Side-chain replacements in an antibody against an HPr family protein

A glutamate, flanked by hydrophobic side chains on a helix, sits at the heart of this site on an HPr family phosphocarrier protein from Candidatus Poseidoniia. The binder is an antibody Fv. All structures and outcomes here come from a computer model, and none has been tested in the laboratory.

Target: MAVENLVTVTNPVGLHARPVAQIVELARSLEVVITINKGETVGHGHSTLSMLAMGVVTGDEVVVRATGKDAEIAVQEVLAVLTSREPS

Starting design: VH: EVQLVESGGGLVQPGGSLRLSCVASGFDFKRYQMNWVRQAPGKGLEWLSYIGLISTLKYYADSVKGRFTISRDNAKNSMYLQMNSLRAEDTAVYYCVRILYIFDDSGVPKPQISWGQGTLVTVSS VL: DIVMTQSPLSLPVTPGEPASISCRSSQSLLQSRHNFLDWYLQKPGQSPQLLIYLASNRESGVPDRFSGSGSGTDFTLKISRVEAEDVGVYYCMQSLPPYTFGQGTRLEIK

Predicted complex (target, then binder):
């Protein structure tokens, strides 16, 4: 199963350490491979460093992709992380 | 058949606490995020809280942040709302709600939306 | 939070006449070709029930006199011919977590 969604990041801290940690935990807890794209820059859901290095900030548009058994649920959860309004 | 059954509502004094429960059936509960939504008498719907599939995915509306705590017990197919420091404005019917869209290769998302019947919380001296 | 603004808040309608309810969001709800905007009807004494999902798709069992349209930030629910059973409060909800509801539109028979 392959799923992707374009999302505008409304999380006030962008793809900072806490949102990244949540996505890494999702990738480890589910049967899924997650990637996030900002243009040509790719962050891998199992890699904290790759996602932090993307430099995603509030207002950026990214494509969330997931493959695997849990892909549909994983994309929904990553959307929740990226659209969360809670300050870190 | 999906069913969501809330319980634990009742009369409580301001400053008091209540714990609401939602028991789910008819789906694989542990694989779904869940929500609480409330409606004060004669008022509109207010989303309150979200709980995801991992322990750090909990979100709260500003109106309840710091006072309410969402939790789940997947072994019991149950979600909870611990409500502390209750105020008169917390008087409402509280709903347990599943809100999700399943995306597949067909390109037509399938809604997974179910509402419970609600449980009434009254905060009054 | 994404703010949802409904108009009108009160909608008295003569039976058999059309009705239209507007919902505007503070941010685009369009994600990967889908608009994350749902419409609910809450009849007196009942839990909210889904009418329209993802802006334009009717839920099973919803009469075809109900239709949804719009994209991005502006959405409309239309009832082509209002019937007595349509009385209640209509809510739009943006369905990108965390969710938010519009204020509601009370539809009444005048």
């Amino acid at each position: 199963m392959a799923v992707e969604n374009l999302v505008t990041v409304t999380n006030p801290v962008g793809l900072h350490a806490r949102p990244v940690a949540q996505i890494v935990e999702l990738a480890r807890s589910l049967e899924v491979v997650i990637t996030i794209n900002k243009g040509e820059t790719v962050g891998h859901g199992h890699s904290t460093l790759s996602m932090l290095a993307m430099g995603v900030v509030t207002g950026d548009e990214v494509v969330v992709r997931a493959t695997g058994k849990d892909a549909e649920i994983a994309v929904q959860e990553v959307l929740a992380v990226l659209t969360s309004r809670e300050p870190s | 058949e999906v069913q969501l059954v809330e319980s634990g509502g009742g009369l409580v004094q301001p400053g008091g606490s209540l714990r609401l429960s939602c028991v789910a059936s008819g789906f694989d509960f542990k694989r779904y995020q869940m929500n609480w939504v409330r409606q004060a008498p004669g008022k509109g719907l207010e989303w309150l809280s979200y709980i995801g599939l991992i322990s750090t995915l909990k979100y709260y509306a500003d109106s309840v942040k710091g006072r309410f705590t969402i939790s789940r017990d997947n072994a019991k197919n149950s979600m909870y709302l611990q409500m502390n420091s209750l105020r008169a404005e917390d008087t409402a019917v509280y709903y347990c709600v599943r809100i999700l869209y399943i995306f597949d290769d067909s390109g037509v998302p399938k809604p997974q939306i179910s509402w419970g019947q609600g449980t009434l919380v009254t905060v009054s001296s | 939070d994404i703010v949802m603004t409904q108009s009108p808040l009160s909608l008295p309608v003569t039976p058999g006449e059309p009705a239209s309810i507007s919902c505007r969001s503070s941010q685009s709800l369009l994600q990967s070709r889908h608009n994350f905007l749902d419409w609910y009807l809450q009849k007196p004494g009942q839990s909210p029930q889904l009418l329209i999902y993802l802006a334009s798709n009717r839920e099973s069992g919803v009469p075809d006199r109900f239709s949804g349209s719009g994209s991005g930030t502006d959405f409309t629910l239309k009832i082509s011919r209002v019937e007595a059973e349509d009385v209640g409060v209509y809510y739009c909800m943006q369905s990108l977590p965390p969710y938010t509801f519009g204020q509601g539109t009370r539809l009444e028979i005048k």

Binder residues are labelled heavy or light and numbered sequentially along each chain; all other residues belong to the target. At the start, that glutamate, Glu77, hydrogen bonds to heavy Tyr50 and the backbone of heavy Leu53. Each trial is compared with the best design so far.

Introduced into heavy CDR-H3, aspartate 104 to serine gives improved predicted affinity. The aspartate lies near Glu72, negative against negative, while the serine only grazes Glu72 and Val3. Relief of that repulsion is the likely benefit, and light Ser32 and light Phe36 also gain contacts with Leu6 and Leu79. The serine stays.

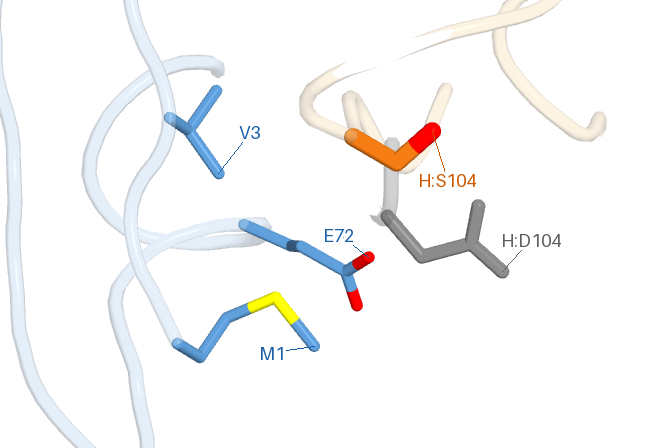
Heavy aspartate 104 to serine near Met1, Val3 and Glu72, with the old side chain gray, the new one orange and target residues blue. The close-ups each come from a single predicted structure, whose polar contacts are dashed; a bond that most other predictions lack is treated as absent in the text.

Per the model, heavy isoleucine 54 to tyrosine with light serine 32 to alanine probably lowers affinity sharply. Heavy Ile54 rests against Gln22, Glu25 and Leu26, and light Ser32 hydrogen bonds to the Leu6 backbone. The variant has no reliable placement, so crowding by the ring and loss of the hydroxyl are both only possibilities. Neither replacement is kept.

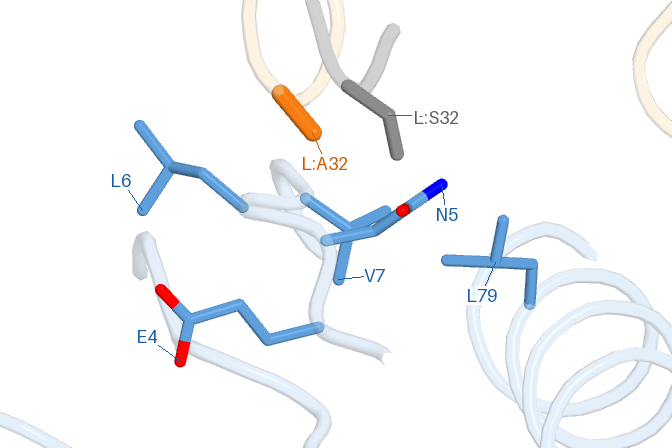
Light serine 32 to alanine, with Asn5, Leu6, Val7 and Leu79.

With heavy arginine 31 to lysine and heavy leucine 57 to isoleucine, the binder is predicted to hold the target more firmly. In CDR-H1, the lysine preserves the salt bridge to Asp70 and the packing on Ile73, but gives up a bridge to Glu31. In CDR-H2, the isoleucine trades Leu26 for Gln22 and Glu77 while still touching Val81, and heavy Leu53 now reaches Leu26. The loop may fit better, though the credit cannot be divided. Both carry forward.

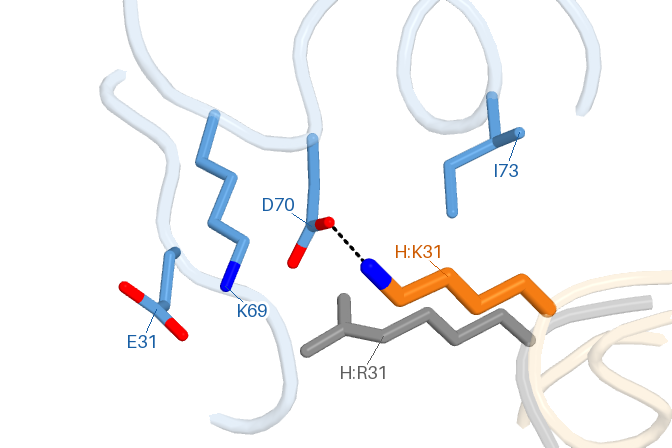
Heavy arginine 31 to lysine, with Glu31, Lys69, Asp70 and Ile73.

With heavy lysine 31 to asparagine and heavy tyrosine 59 to arginine, the modelled complex seems far more loosely bound. Asparagine has no charge to offer Asp70, and arginine replaces a ring that lies against Ser84 and Glu86. The model cannot settle on an arrangement, and either change could be responsible. Both are dropped.

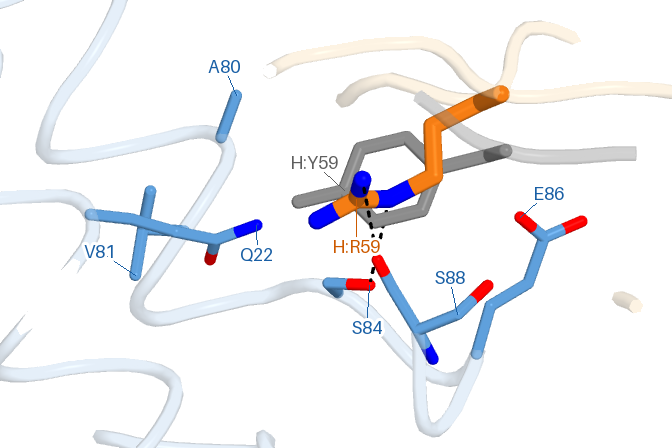
Heavy tyrosine 59 to arginine, with Ala80, Val81, Ser84 and Glu86.

The computed verdict on heavy tyrosine 101 to isoleucine with heavy aspartate 105 to threonine is improved binding. Heavy position 101 just brushes Gln76 either way. The threonine settles against Met1 and Ala2, where the aspartate only skimmed Ala2. Shedding another negative charge near an acidic surface may help, although the effects are not separated. The pair joins the best design so far.

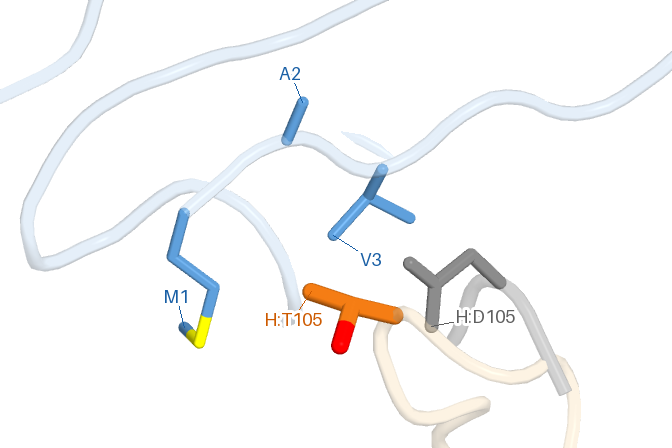
Heavy aspartate 105 to threonine, with Met1, Ala2 and Val3.

Heavy leucine 53 to proline, assessed against the target, shows a large loss in predicted affinity. The leucine contacts Leu26, Ile73 and Glu77 and makes a backbone hydrogen bond to Glu77. Proline, shorter and lacking a backbone NH, retains only the packing on Glu77. Heavy Thr56 also loses its hydrogen bonds to Gln22 and Glu25, suggesting that the disturbance spreads along CDR-H2. The leucine remains.

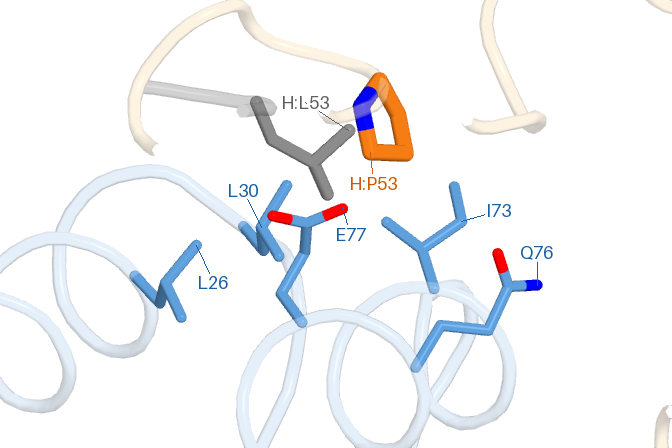
Heavy leucine 53 to proline, with Leu26, Leu30, Ile73 and Glu77.

Introducing heavy isoleucine 102 to phenylalanine compromises predicted affinity. Both side chains lie against Glu72, so the contacts do not explain the loss, though the larger ring evidently finds no new partner. The isoleucine is retained.

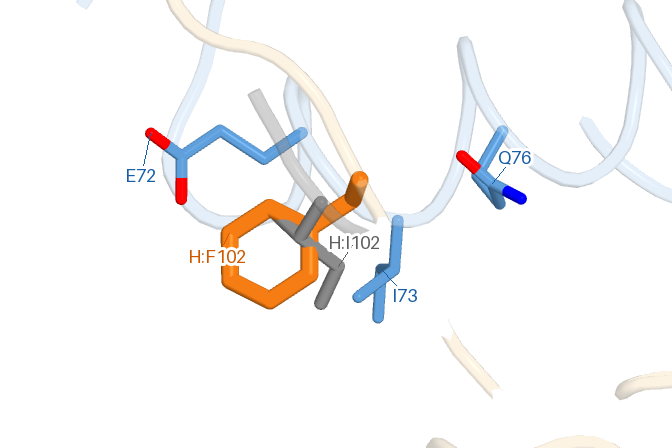
Heavy isoleucine 102 to phenylalanine, with Glu72, Ile73 and Gln76.

According to the model, heavy tyrosine 59 to valine with heavy isoleucine 101 to leucine probably weakens binding greatly. No dependable complex emerges. Losing the ring against Ser84 and Glu86 is a more drastic change than exchanging isomers at the fringe of Gln76, but the pairing leaves the cause open. Both are discarded.

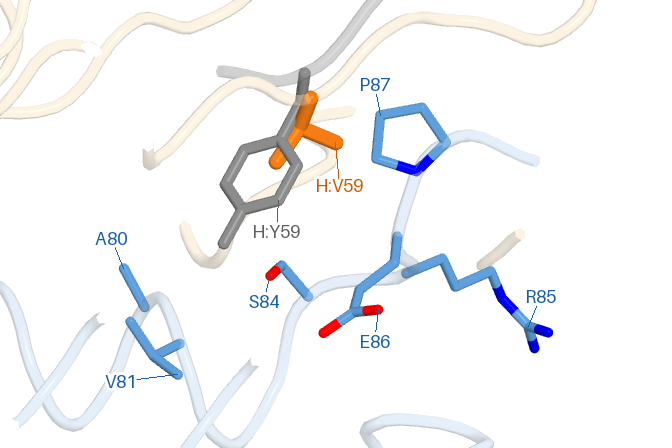
Heavy tyrosine 59 to valine, with Ala80, Val81, Ser84 and Glu86.

With heavy threonine 56 to serine and heavy threonine 105 to serine, the binder is expected to grip the target more firmly. Each replacement removes a methyl group and keeps a hydroxyl. Heavy Ser56 preserves the hydrogen bonds to Gln22 and Glu25, while heavy Ser105 exchanges packing on Met1 and Ala2 for glancing contact with them, Val3 and Glu72. These contacts offer no clear reason for the gain. Both serines are adopted.

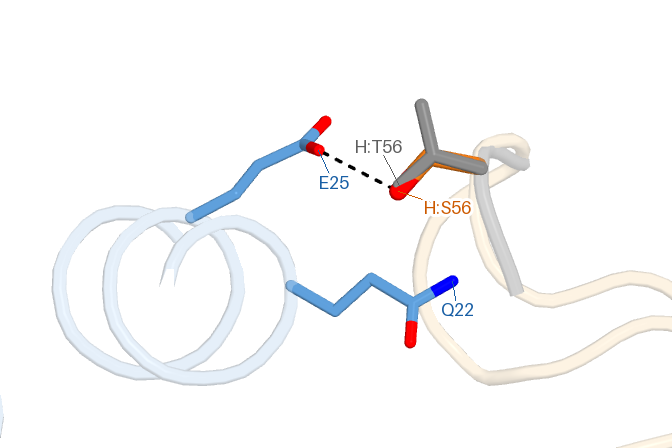
Heavy threonine 56 to serine, with Gln22 and Glu25.

With heavy lysine 58 to isoleucine and heavy leucine 100 to aspartate, the predicted complex seems much looser. Heavy position 58 loses a faint contact with Ser88, and heavy position 100 still skims Gln76. Some contacts form elsewhere, but heavy Ile57 leaves Glu77 and heavy Ile102 leaves Glu72. Both replacements make the binder more negative, which plausibly suits this acidic face poorly. Neither carries forward.

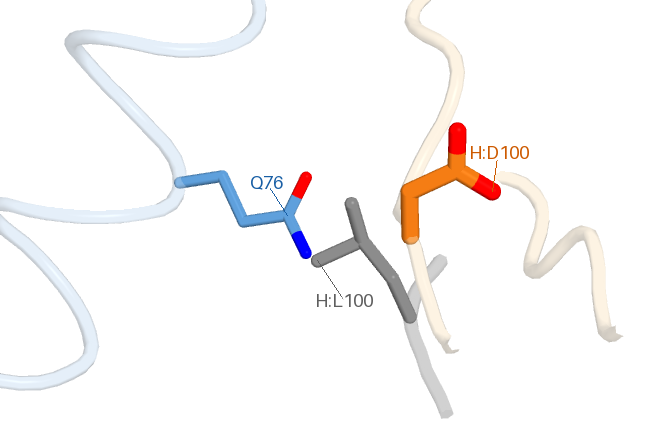
Heavy leucine 100 to aspartate, with Gln76.

For heavy leucine 53 to proline with heavy lysine 58 to isoleucine, the computed verdict is worsened binding. Proline again forfeits Leu26, Ile73 and the hydrogen bond to Glu77, while heavy position 58 stays marginal beside Ser88. New contacts, including heavy Tyr32 on Ile73, may explain why the loss is milder than with proline alone. The pair is set aside.

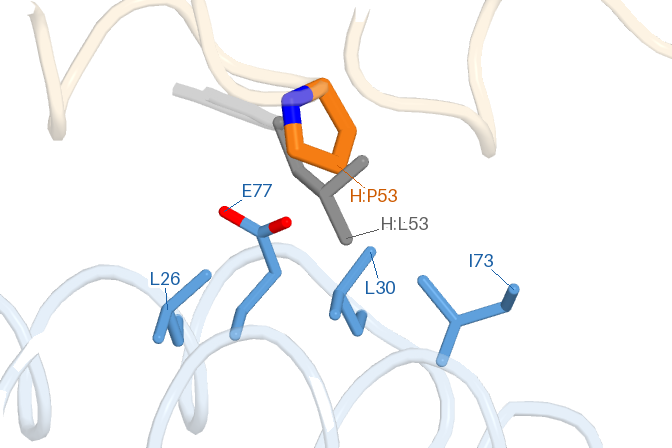
Heavy leucine 53 to proline, with Leu26, Leu30, Ile73 and Glu77.

The variant combining heavy glycine 52 to histidine and heavy isoleucine 54 to tyrosine shows a steep loss in predicted affinity. The glycine lies just within reach of Glu77, and the isoleucine fits against Gln22, Glu25 and Leu26. Two rings may be too much for this space, but the model gives no trustworthy structure to confirm it. Neither is kept.

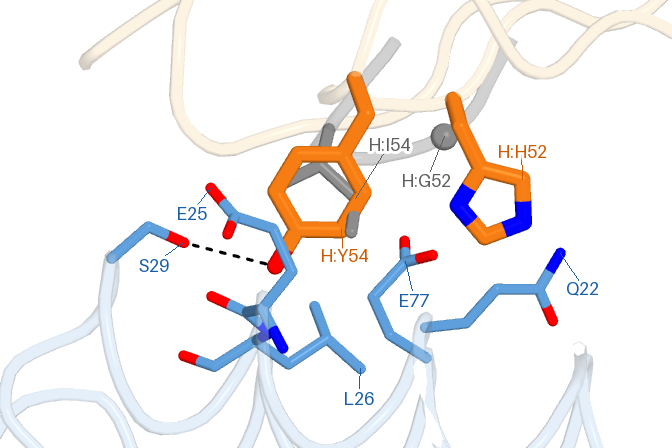
Heavy glycine 52 to histidine and isoleucine 54 to tyrosine, with Gln22, Glu25, Leu26 and Glu77.

Introduced together, heavy glutamine 33 to asparagine and heavy lysine 58 to isoleucine reduce predicted affinity. Either amide only grazes Glu77, and the isoleucine loses the lysine's slight contact with Ser88. Such small differences explain little, though the lost positive charge may matter. The best design so far is unchanged.

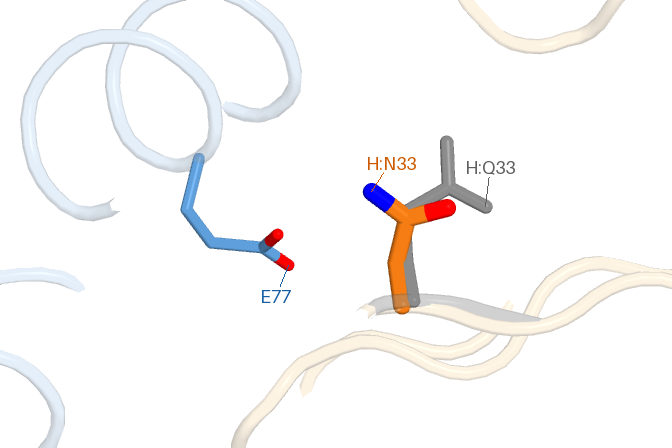
Heavy glutamine 33 to asparagine, with Glu77.

In the model, light serine 28 to threonine with light leucine 96 to alanine probably lowers affinity. Light position 28 has no lasting target contact either way. In CDR-L3, the leucine brushes Thr83 and Arg85, the alanine only Thr83. Light Gln31 also loses its packing on Thr8 and light Ser32 its hydrogen bond to Leu6, so the cost may be indirect. Both are dropped.

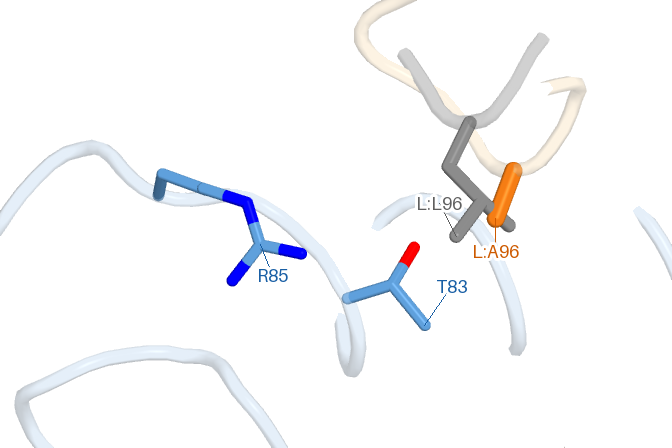
Light leucine 96 to alanine, with Thr83 and Arg85.

With heavy tyrosine 59 to isoleucine, the binder is predicted to hold the target far less firmly. The contact moves from Ser84 to Glu86, light Ser32 loses its hydrogen bond to Leu6, and light Phe36 leaves Leu79. This single replacement shows that the tyrosine matters in the model, perhaps because its flat ring helps seat both chains. The tyrosine stays.

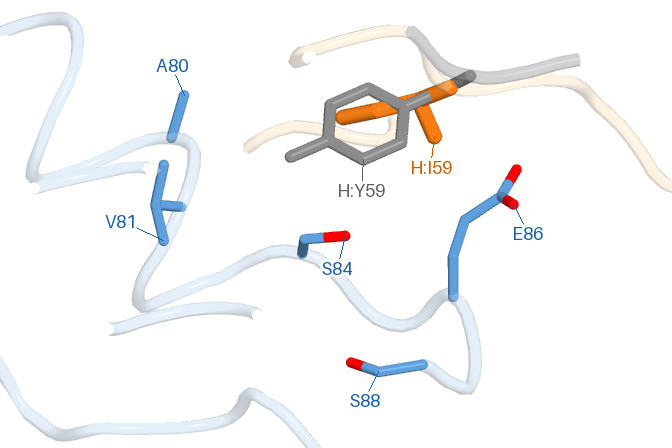
Heavy tyrosine 59 to isoleucine, with Ala80, Val81, Ser84 and Glu86.

With heavy leucine 100 to aspartate and light serine 32 to glycine, the modelled complex seems much more weakly bound. The aspartate again brings negative charge close to Gln76. Glycine bonds to Leu6 through its backbone, having no hydroxyl, and heavy Phe103 takes over Leu79 from light Phe36. The charge is a recurring suspect but is not isolated. Neither replacement is adopted.

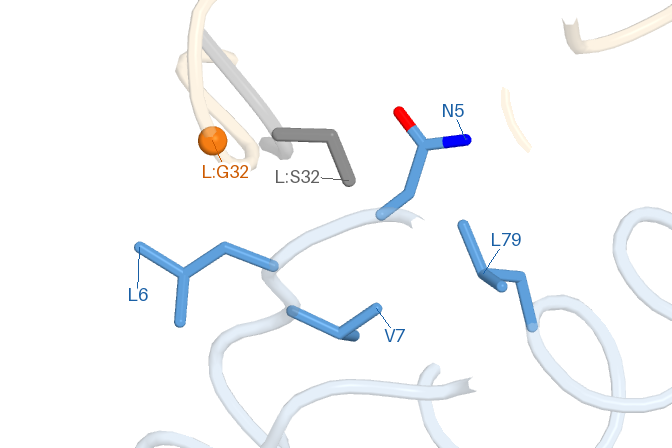
Light serine 32 to glycine, with Asn5, Leu6, Val7 and Leu79.

The computed verdict on heavy tyrosine 59 to methionine with light glutamine 31 to tyrosine is greatly worsened binding. Methionine touches Ala80 and Glu86 as well as Ser84, so a wider reach does not ensure a gain. The light-chain tyrosine keeps the packing on Thr8 but loses the glutamine's contacts with Val7 and Thr83 and its hydrogen bond to the Thr8 backbone. Either change may contribute, and both are discarded.

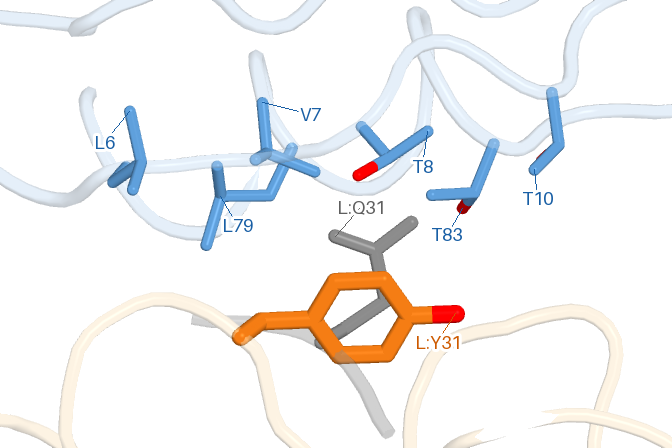
Light glutamine 31 to tyrosine, with Val7, Thr8 and Thr83.

The variant with heavy glycine 52 to aspartate and heavy isoleucine 57 to valine shows a large loss in predicted affinity. The aspartate would put a negative charge beside Glu77, and the valine shortens a side chain that touches Gln22, Glu77 and Val81. Both explanations are tentative, since no reliable complex results. Neither is kept.

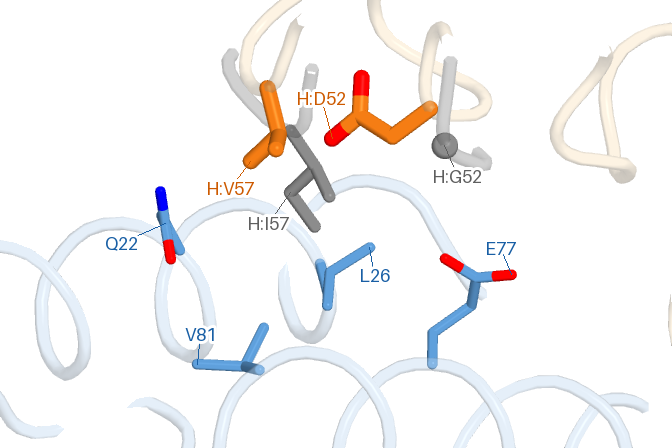
Heavy glycine 52 to aspartate and isoleucine 57 to valine, with Gln22, Leu26, Glu77 and Val81.

The best design overall carries heavy Lys31, Ser56, Ile57, Ile101, Ser104 and Ser105, with the light chain unchanged. It is predicted to bind far better than the starting design, with moderate confidence in the interface.

Final design: VH: EVQLVESGGGLVQPGGSLRLSCVASGFDFKKYQMNWVRQAPGKGLEWLSYIGLISSIKYYADSVKGRFTISRDNAKNSMYLQMNSLRAEDTAVYYCVRILIIFSSSGVPKPQISWGQGTLVTVSS VL: DIVMTQSPLSLPVTPGEPASISCRSSQSLLQSRHNFLDWYLQKPGQSPQLLIYLASNRESGVPDRFSGSGSGTDFTLKISRVEAEDVGVYYCMQSLPPYTFGQGTRLEIK

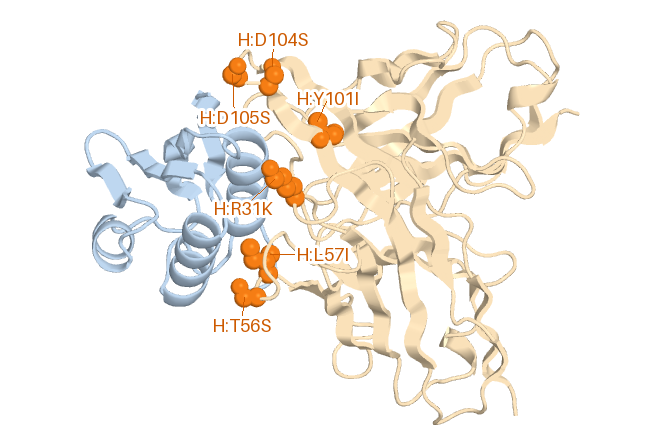
The whole final complex, with the target pale blue, the binder pale orange and side chains that differ from the start as orange spheres.

For this target, the predictions favor a CDR-H2 that presents aliphatic side chains at heavy 53, 54 and 57 to the surface around Leu26, Ile73 and Val81. Heavy Tyr50 and the heavy Leu53 backbone hydrogen bond to Glu77, and a small hydroxyl side chain at heavy 56 serves Glu25. Around this core, they favor a positive charge at heavy 31 for Asp70, tyrosine at heavy 59 against Ser84, isoleucine at heavy 102 against Glu72, and small neutral residues at heavy 104 and 105. Light Gln31 and Ser32 supply hydrogen bonds to the backbone of the target's strand.

The clearest things to avoid, by these predictions, are proline at heavy 53, phenylalanine at heavy 102, aspartate at heavy 104 and loss of heavy Tyr59. Paired replacements also argue, less conclusively, against bulk at heavy 52 and 54, aspartate at heavy 52 or 100, and removal of heavy Lys58.